# Side-chain replacements in a nanobody directed at NrdR

The target is the transcriptional repressor NrdR from Synechococcus sp.

Target sequence: MQCPSCQNTDSRVLESRAADGGRSVRRRRECLNCEFRFTTYERVETVPITVIKRNGNREIFSRSKLLHGLNRACEKTGLDTSRLESLVEELELRLQQRTGKEVSSTEIGEFVLRDLKQISEVAYIRFASVYRQFRGIDDFVSTLETLNADQEQNHLATVR

Starting nanobody, numbered sequentially rather than by an antibody scheme: QGQLVESGGGLVQPGGSLRLSCADAGDTFGRDLMAWYRQAPGKERELVARINVFGSTDYADFVKGRFTISRDNAKSTLYLQMNSLKPEDTAMYYCAREDILTLSPDYWGQGTRVTVSA

This is the structural model for those sequences.
Amino acid sequence: MQCPSCQNTDSRVLESRAADGGRSVRRRRECLNCEFRFTTYERVETVPITVIKRNGNREIFSRSKLLHGLNRACEKTGLDTSRLESLVEELELRLQQRTGKEVSSTEIGEFVLRDLKQISEVAYIRFASVYRQFRGIDDFVSTLETLNADQEQNHLATVR
Amino acid sequence: QGQLVESGGGLVQPGGSLRLSCADAGDTFGRDLMAWYRQAPGKERELVARINVFGSTDYADFVKGRFTISRDNAKSTLYLQMNSLKPEDTAMYYCAREDILTLSPDYWGQGTRVTVSA
Repeated sequence: MQCPSCQNTDSRVLESRAADGGRSVRRRRECLNCEFRFTTYERVETVPITVIKRNGNREIFSRSKLLHGLNRACEKTGLDTSRLESLVEELELRLQQRTGKEVSSTEIGEFVLRDLKQISEVAYIRFASVYRQFRGIDDFVSTLETLNADQEQNHLATVR
Repeated sequence: QGQLVESGGGLVQPGGSLRLSCADAGDTFGRDLMAWYRQAPGKERELVARINVFGSTDYADFVKGRFTISRDNAKSTLYLQMNSLKPEDTAMYYCAREDILTLSPDYWGQGTRVTVSA
């Protein structure tokens, strides 16, 4: 670790403690060359995930912004907020495991829709209306037909 | 795609009120998350309030109940009722359409100026 004062790389650790809820380690260091004392933070490297919006603009994925938008869309649906937290955690883990750290907003929206459908049909409809930018009742009808198509797909084997 | 046009800004004394309006000339209003942002000279744009199609709202902490965001989907119009105005509310106010997945503006209006001074 390079000393901020003299640029020597030899230092000793005087103290270590957990920081940021255990996600990093704070260390107090002393330079072995000039005795300058400084603080360093040690954390797991994560790569920023880029969201490619429908308009082509690029933006850094924010777990907290996505979760906040979902909480607002799913208000009054009876859905436990901890279920939305788990959904977003799973999504973020999948994105961090990808070779490329880019994702389209469409991929994110479809992941959310798929998981909400299993959790709450009311939350699914409410989120779909905002995510797909419904303009009127016809869009609601189309979304309900998609839910019914899932039931029809479950019966495909019995028809054949 | 329509253009967002703000109006209702002006000069007002401290403690006064203004009602900002944002009209969308296109037909994209009411499909997305709508928001008001403001920018004081030399500062970055900051969120004032947002409202989704269901009427659920967010307010910045500095609003402290003084402002109310609302929307009229039939008229394709977004509003900001601003009460108990303070000199620190002086800024250019912008209407924006936001993406629910990123909570960030996709499109901005040209802005309307609000000046609060004695």

All structures and effects described here are predictions, and none rests on a measurement.

## The CDR3 edge and CDR2

Step 1 changes aspartate 99 to tyrosine in CDR3. Computationally, this binder compares unfavorably with the starting design, which remains the reference, meaning the best design so far. Asp99 lies against target Lys53, whereas Tyr99 reaches target Arg54, Ser105 and Tyr131 and hydrogen bonds to the serine. Binder Thr102 also leaves target Glu59. The new contacts may not compensate for removing a negative charge beside the lysine.

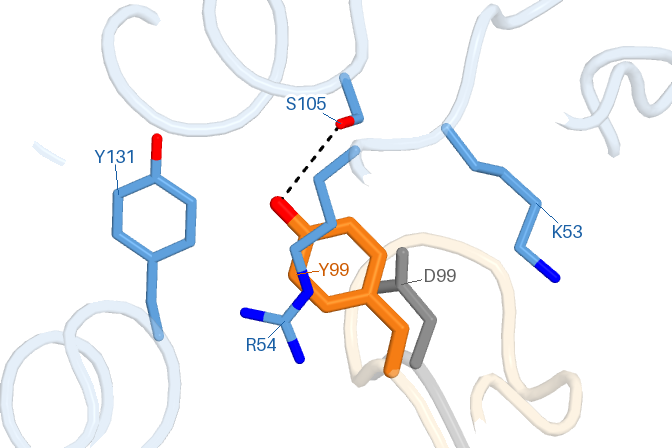
Aspartate 99 to tyrosine, with the old side chain in gray, the new one in orange, and target Lys53, Arg54, Ser105 and Tyr131 in blue. Throughout, dashed lines are the polar contacts of just the one model drawn; the description keeps to bonds found in a majority of the models.

Step 2 combines asparagine 52 to methionine, phenylalanine 54 to alanine and serine 56 to arginine in CDR2. Under these replacements, predicted binding is worse, and they are dropped. Met52 lacks the hydrogen bond from Asn52 to the target's Arg72 backbone, and Ala54 gives up the ring's packing against target Arg126 and Val130. Arg56 forms a salt bridge with target Glu75 but brings positive charge close to target Arg72, whose salt bridge with binder Asp58 disappears. Any of these changes could contribute.

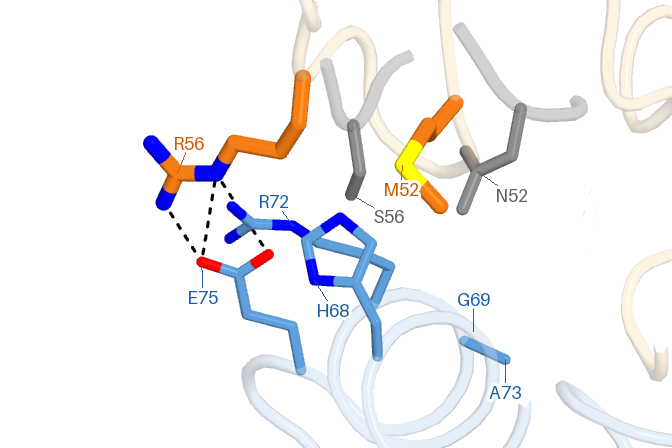
Serine 56 to arginine and asparagine 52 to methionine, with target His68, Arg72 and Glu75.

In step 3, threonine 57 to aspartate in CDR2 is expected to leave affinity essentially intact, and the reference stands. Both residues only graze target Arg72, so the added carboxylate is probably too peripheral to benefit from that charge.

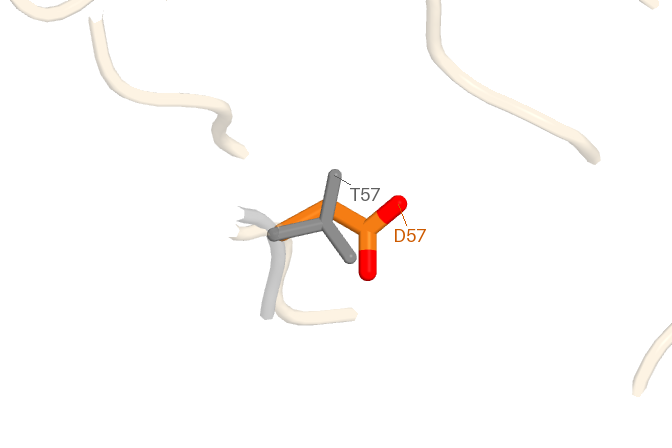
Threonine 57 to aspartate, with no target residue near enough to be drawn.

## The hydrophobic CDR3 tip and neighboring loops

Step 4 changes arginine 31 to asparagine in CDR1, serine 56 to glutamate in CDR2 and isoleucine 100 to methionine in CDR3. The variant is computed to bind comparably to the reference and is not retained. Position 31 moves from target Gln133 to Ser129 and Phe134, making a backbone-to-backbone hydrogen bond with the latter. Glu56 pairs with target Arg126 but sits near the like charge of target Glu75, formerly a hydrogen bond partner. Met100 keeps target Gly69, Phe127 and Val130 and adds Tyr131. Gains and losses may cancel.

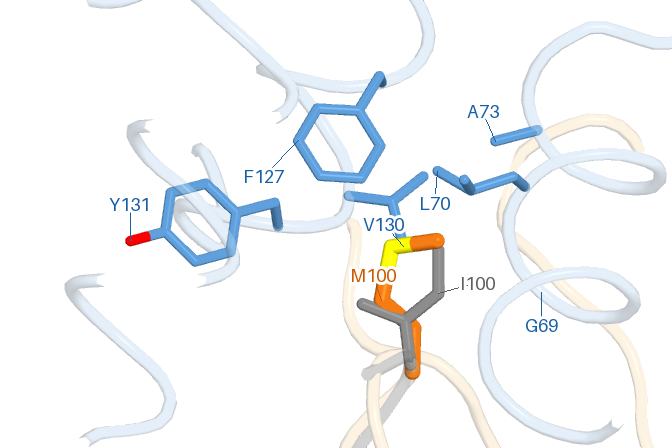
Isoleucine 100 to methionine, with target Gly69, Phe127, Val130 and Tyr131.

Step 5 joins aspartate 32 to tyrosine in CDR1 with isoleucine 100 to phenylalanine and leucine 103 to glutamine in CDR3. Under this combination, modelled binding is far worse, and the reference is unchanged. Tyr32 rests on target Gln133, which Asp32 hardly reaches. Phe100 adds target Ala73, while Gln103 loses target His68 and bonds through its backbone to target Lys65. Binder Leu101 also separates from target Ile108. A rigid ring and a polar amide may fit poorly against these helices, although no single replacement can be blamed.

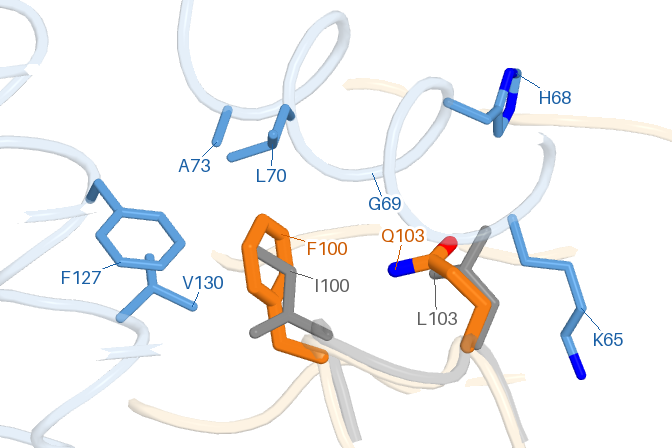
Isoleucine 100 to phenylalanine and leucine 103 to glutamine, with target Lys65, His68, Ala73, Phe127 and Val130.

Step 6 changes aspartate 32 to serine in CDR1, glycine 55 to leucine in CDR2 and leucine 101 to isoleucine in CDR3. Together they are expected to raise affinity, and the variant becomes the reference. Neither Ser32 nor Leu55 touches the target consistently. Ile101 retains target Ser105, Ile108 and Tyr131 but loses Gly109 and Phe127. Binder Ser56 gains a hydrogen bond to the target's Arg72 backbone, and binder Asp106 trades its salt bridge with target Lys53 for a backbone hydrogen bond to target Asn55. These contacts do not clearly explain the gain.

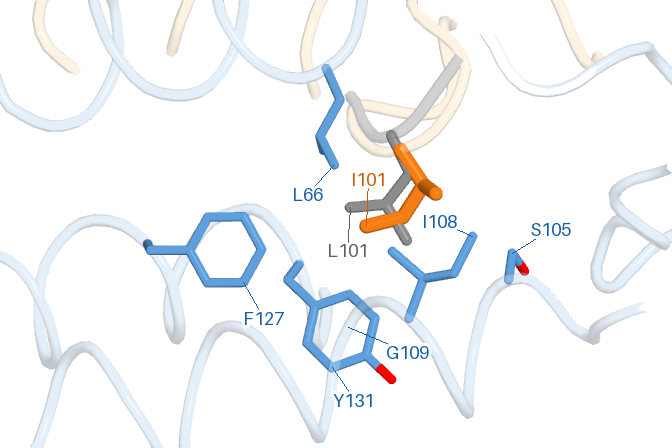
Leucine 101 to isoleucine, with target Ser105, Ile108, Gly109, Phe127 and Tyr131.

## CDR1 and the target loop around Phe134

Step 7 changes threonine 28 to phenylalanine. Computationally, the binder is on a par with the reference, so threonine stays. Thr28 only brushes target Arg135, and the ring finds no lasting partner, suggesting that its hydrophobic surface goes unused.

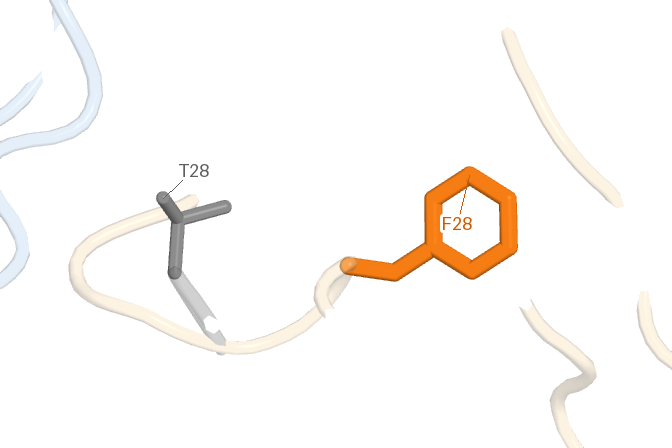
Threonine 28 to phenylalanine, with the old binder superposed on the new pose and no target residue near enough to be drawn.

Step 8 changes arginine 31 to serine. With this replacement, predicted binding is better, and Ser31 is carried forward. In the reference, Arg31 leans on target Phe134. Ser31 contacts both Gln133 and Phe134 and hydrogen bonds to the Phe134 backbone. A short hydroxyl side chain plausibly suits the main chain of this loop better than a long cation does. Elsewhere, binder Ile101 regains target Phe127, and binder Asp106 recovers its salt bridge with target Lys53.

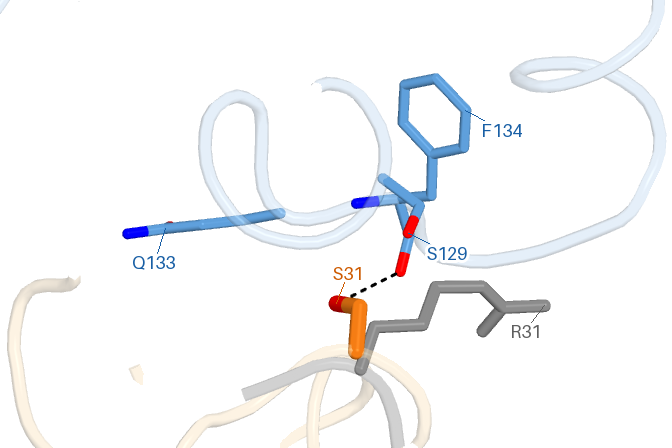
Arginine 31 to serine, with target Ser129, Gln133 and Phe134.

In step 9, glycine 30 to serine is expected to leave affinity about the same and is not adopted. Gly30 has no persistent contact, and Ser30 merely skims target Phe134 and Arg135, apparently too lightly to matter.

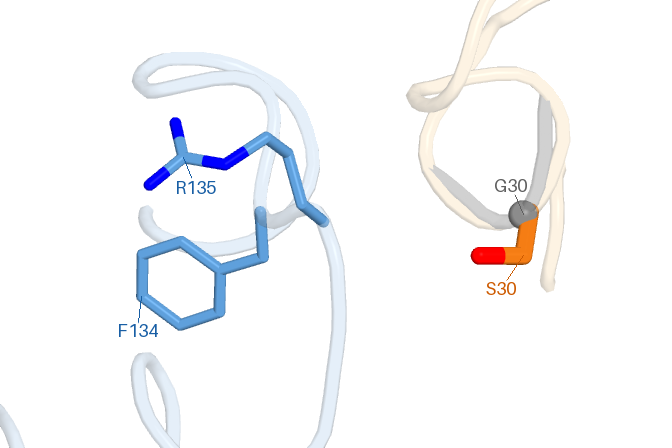
Glycine 30 to serine, with target Phe134 and Arg135.

Step 10 changes serine 31 to isoleucine. The variant is computed to bind less favorably than the reference, and serine remains. Ile31 still touches target Gln133 and Phe134, but its hydrocarbon side chain cannot hydrogen bond to their backbone. Binder Phe54 also loses target Val130, and binder Ser56 its bond to the target's Arg72 backbone. Together with step 8, this suggests that position 31 benefits from being both small and polar.

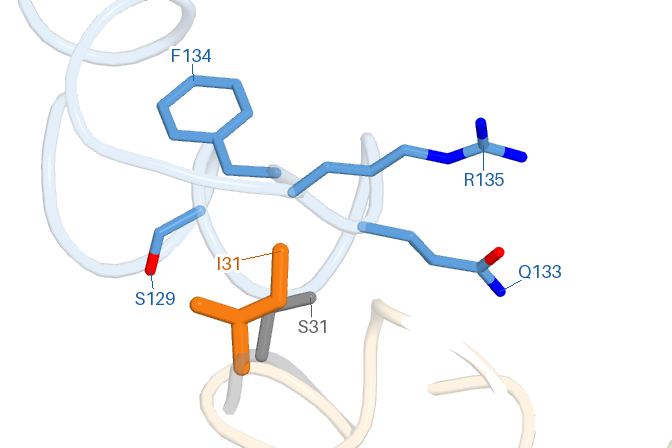
Serine 31 to isoleucine, with target Ser129, Gln133, Phe134 and Arg135.

Step 11 changes threonine 28 to asparagine. Under this replacement, predicted binding is essentially unaffected, and the reference holds. Thr28 now lies against target Gln133 and Arg135. Asn28 hydrogen bonds to the former but loses the latter. A surface hydrogen bond competes with water, which may limit its value.

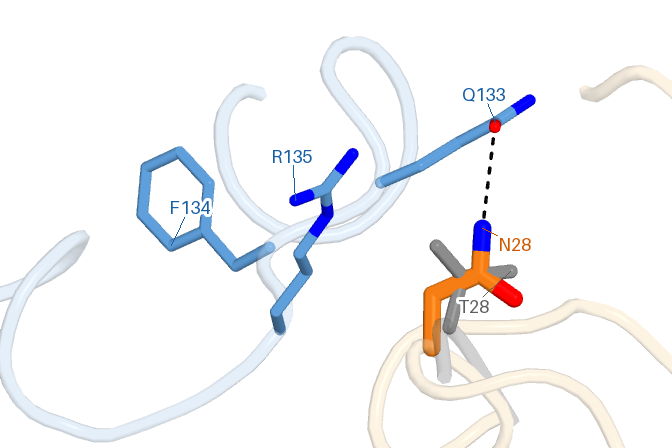
Threonine 28 to asparagine, with target Gln133, Phe134 and Arg135.

## Positions flanking the hydrophobic center

In step 12, serine 104 to tyrosine in CDR3 is expected to lower affinity sharply and is discarded. Ser104 hydrogen bonds to Lys53 and Glu59 on the target's strands. The variant cannot be placed on the target reliably, so its contacts are unknown. One possibility is that the bulky ring cannot fit where the small hydroxyl links two charged residues.

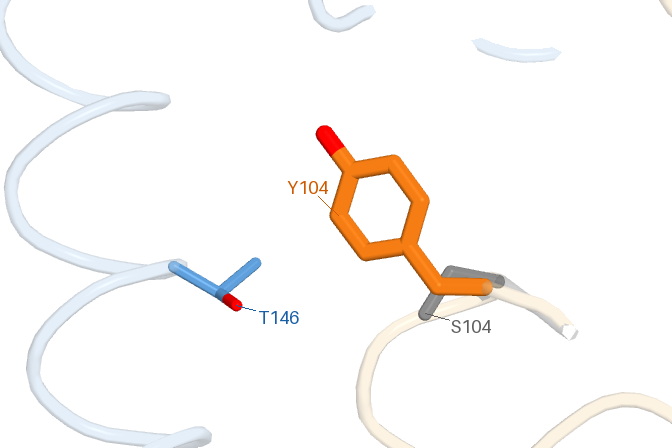
Serine 104 to tyrosine, with target Thr146 and the old binder superposed on the new pose.

Step 13 changes valine 53 to proline in CDR2. Computationally, this variant binds slightly more favorably than the reference and replaces it. Val53 scarcely reaches target Val130, whereas Pro53 settles against it. The added nonpolar contact, perhaps helped by a stiffer loop, could account for the small gain.

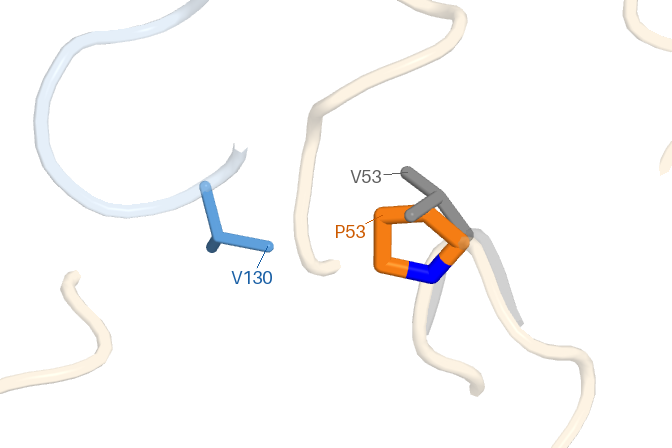
Valine 53 to proline, with target Val130.

Step 14 changes threonine 28 to isoleucine in CDR1. With this replacement, modelled binding is about the same, and threonine is kept. Both residues rest against target Gln133, suggesting that this contact does not need the hydroxyl.

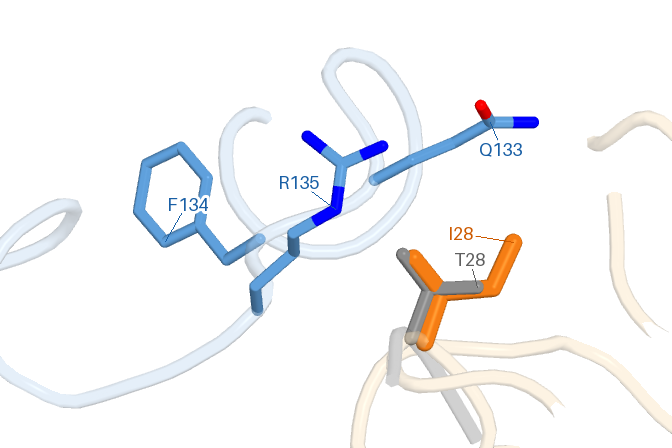
Threonine 28 to isoleucine, with target Gln133, Phe134 and Arg135.

## The interface as a whole

The best design comes from step 13 and carries Ser31, Ser32, Pro53, Leu55 and Ile101. It is predicted to bind far better than the starting nanobody, and its interface is modelled with confidence.

Final sequence: QGQLVESGGGLVQPGGSLRLSCADAGDTFGSSLMAWYRQAPGKERELVARINPFLSTDYADFVKGRFTISRDNAKSTLYLQMNSLKPEDTAMYYCAREDIITLSPDYWGQGTRVTVSA

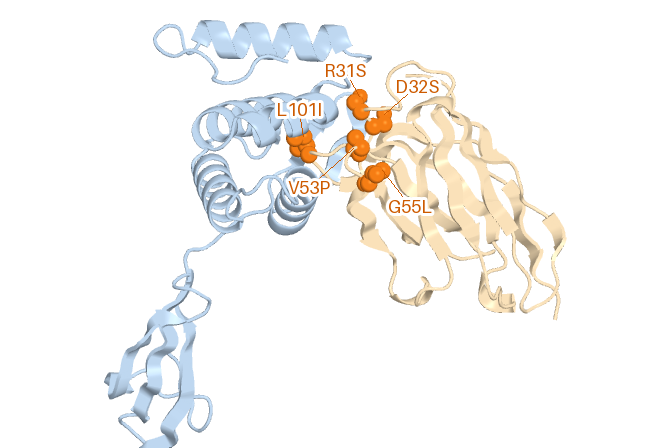
The final complex, with the target in pale blue, the binder in pale orange and side chains that differ from the start as orange spheres.

The predictions favor an aliphatic CDR3 tip, with binder Ile100 and Ile101 covering target Phe127 and Tyr131, and binder Leu103 against target Lys65 and His68. Beside it, they favor a small hydroxyl at binder position 104 to link target Lys53 and Glu59, with binder Asp99 and Asp106 near that lysine.

In CDR2, the favored arrangement places binder Pro53 and Phe54 on target Val130, while the polar binder residues Asn52, Ser56 and Asp58 engage target His68, Arg72 and Glu75 between them. In CDR1, serine is preferred at position 31, where it bonds to the target's Phe134 backbone. Binder positions 28, 30 and 57 tolerate the replacements tried without benefit.

The predictions disfavor tyrosine at binder positions 99 and 104, and arginine or isoleucine at 31. With less certainty, because the evidence comes from combined replacements, they also discourage removing the ring at 54 or introducing methionine at 52, arginine at 56, aromatic residues at 32 and 100, or glutamine at 103.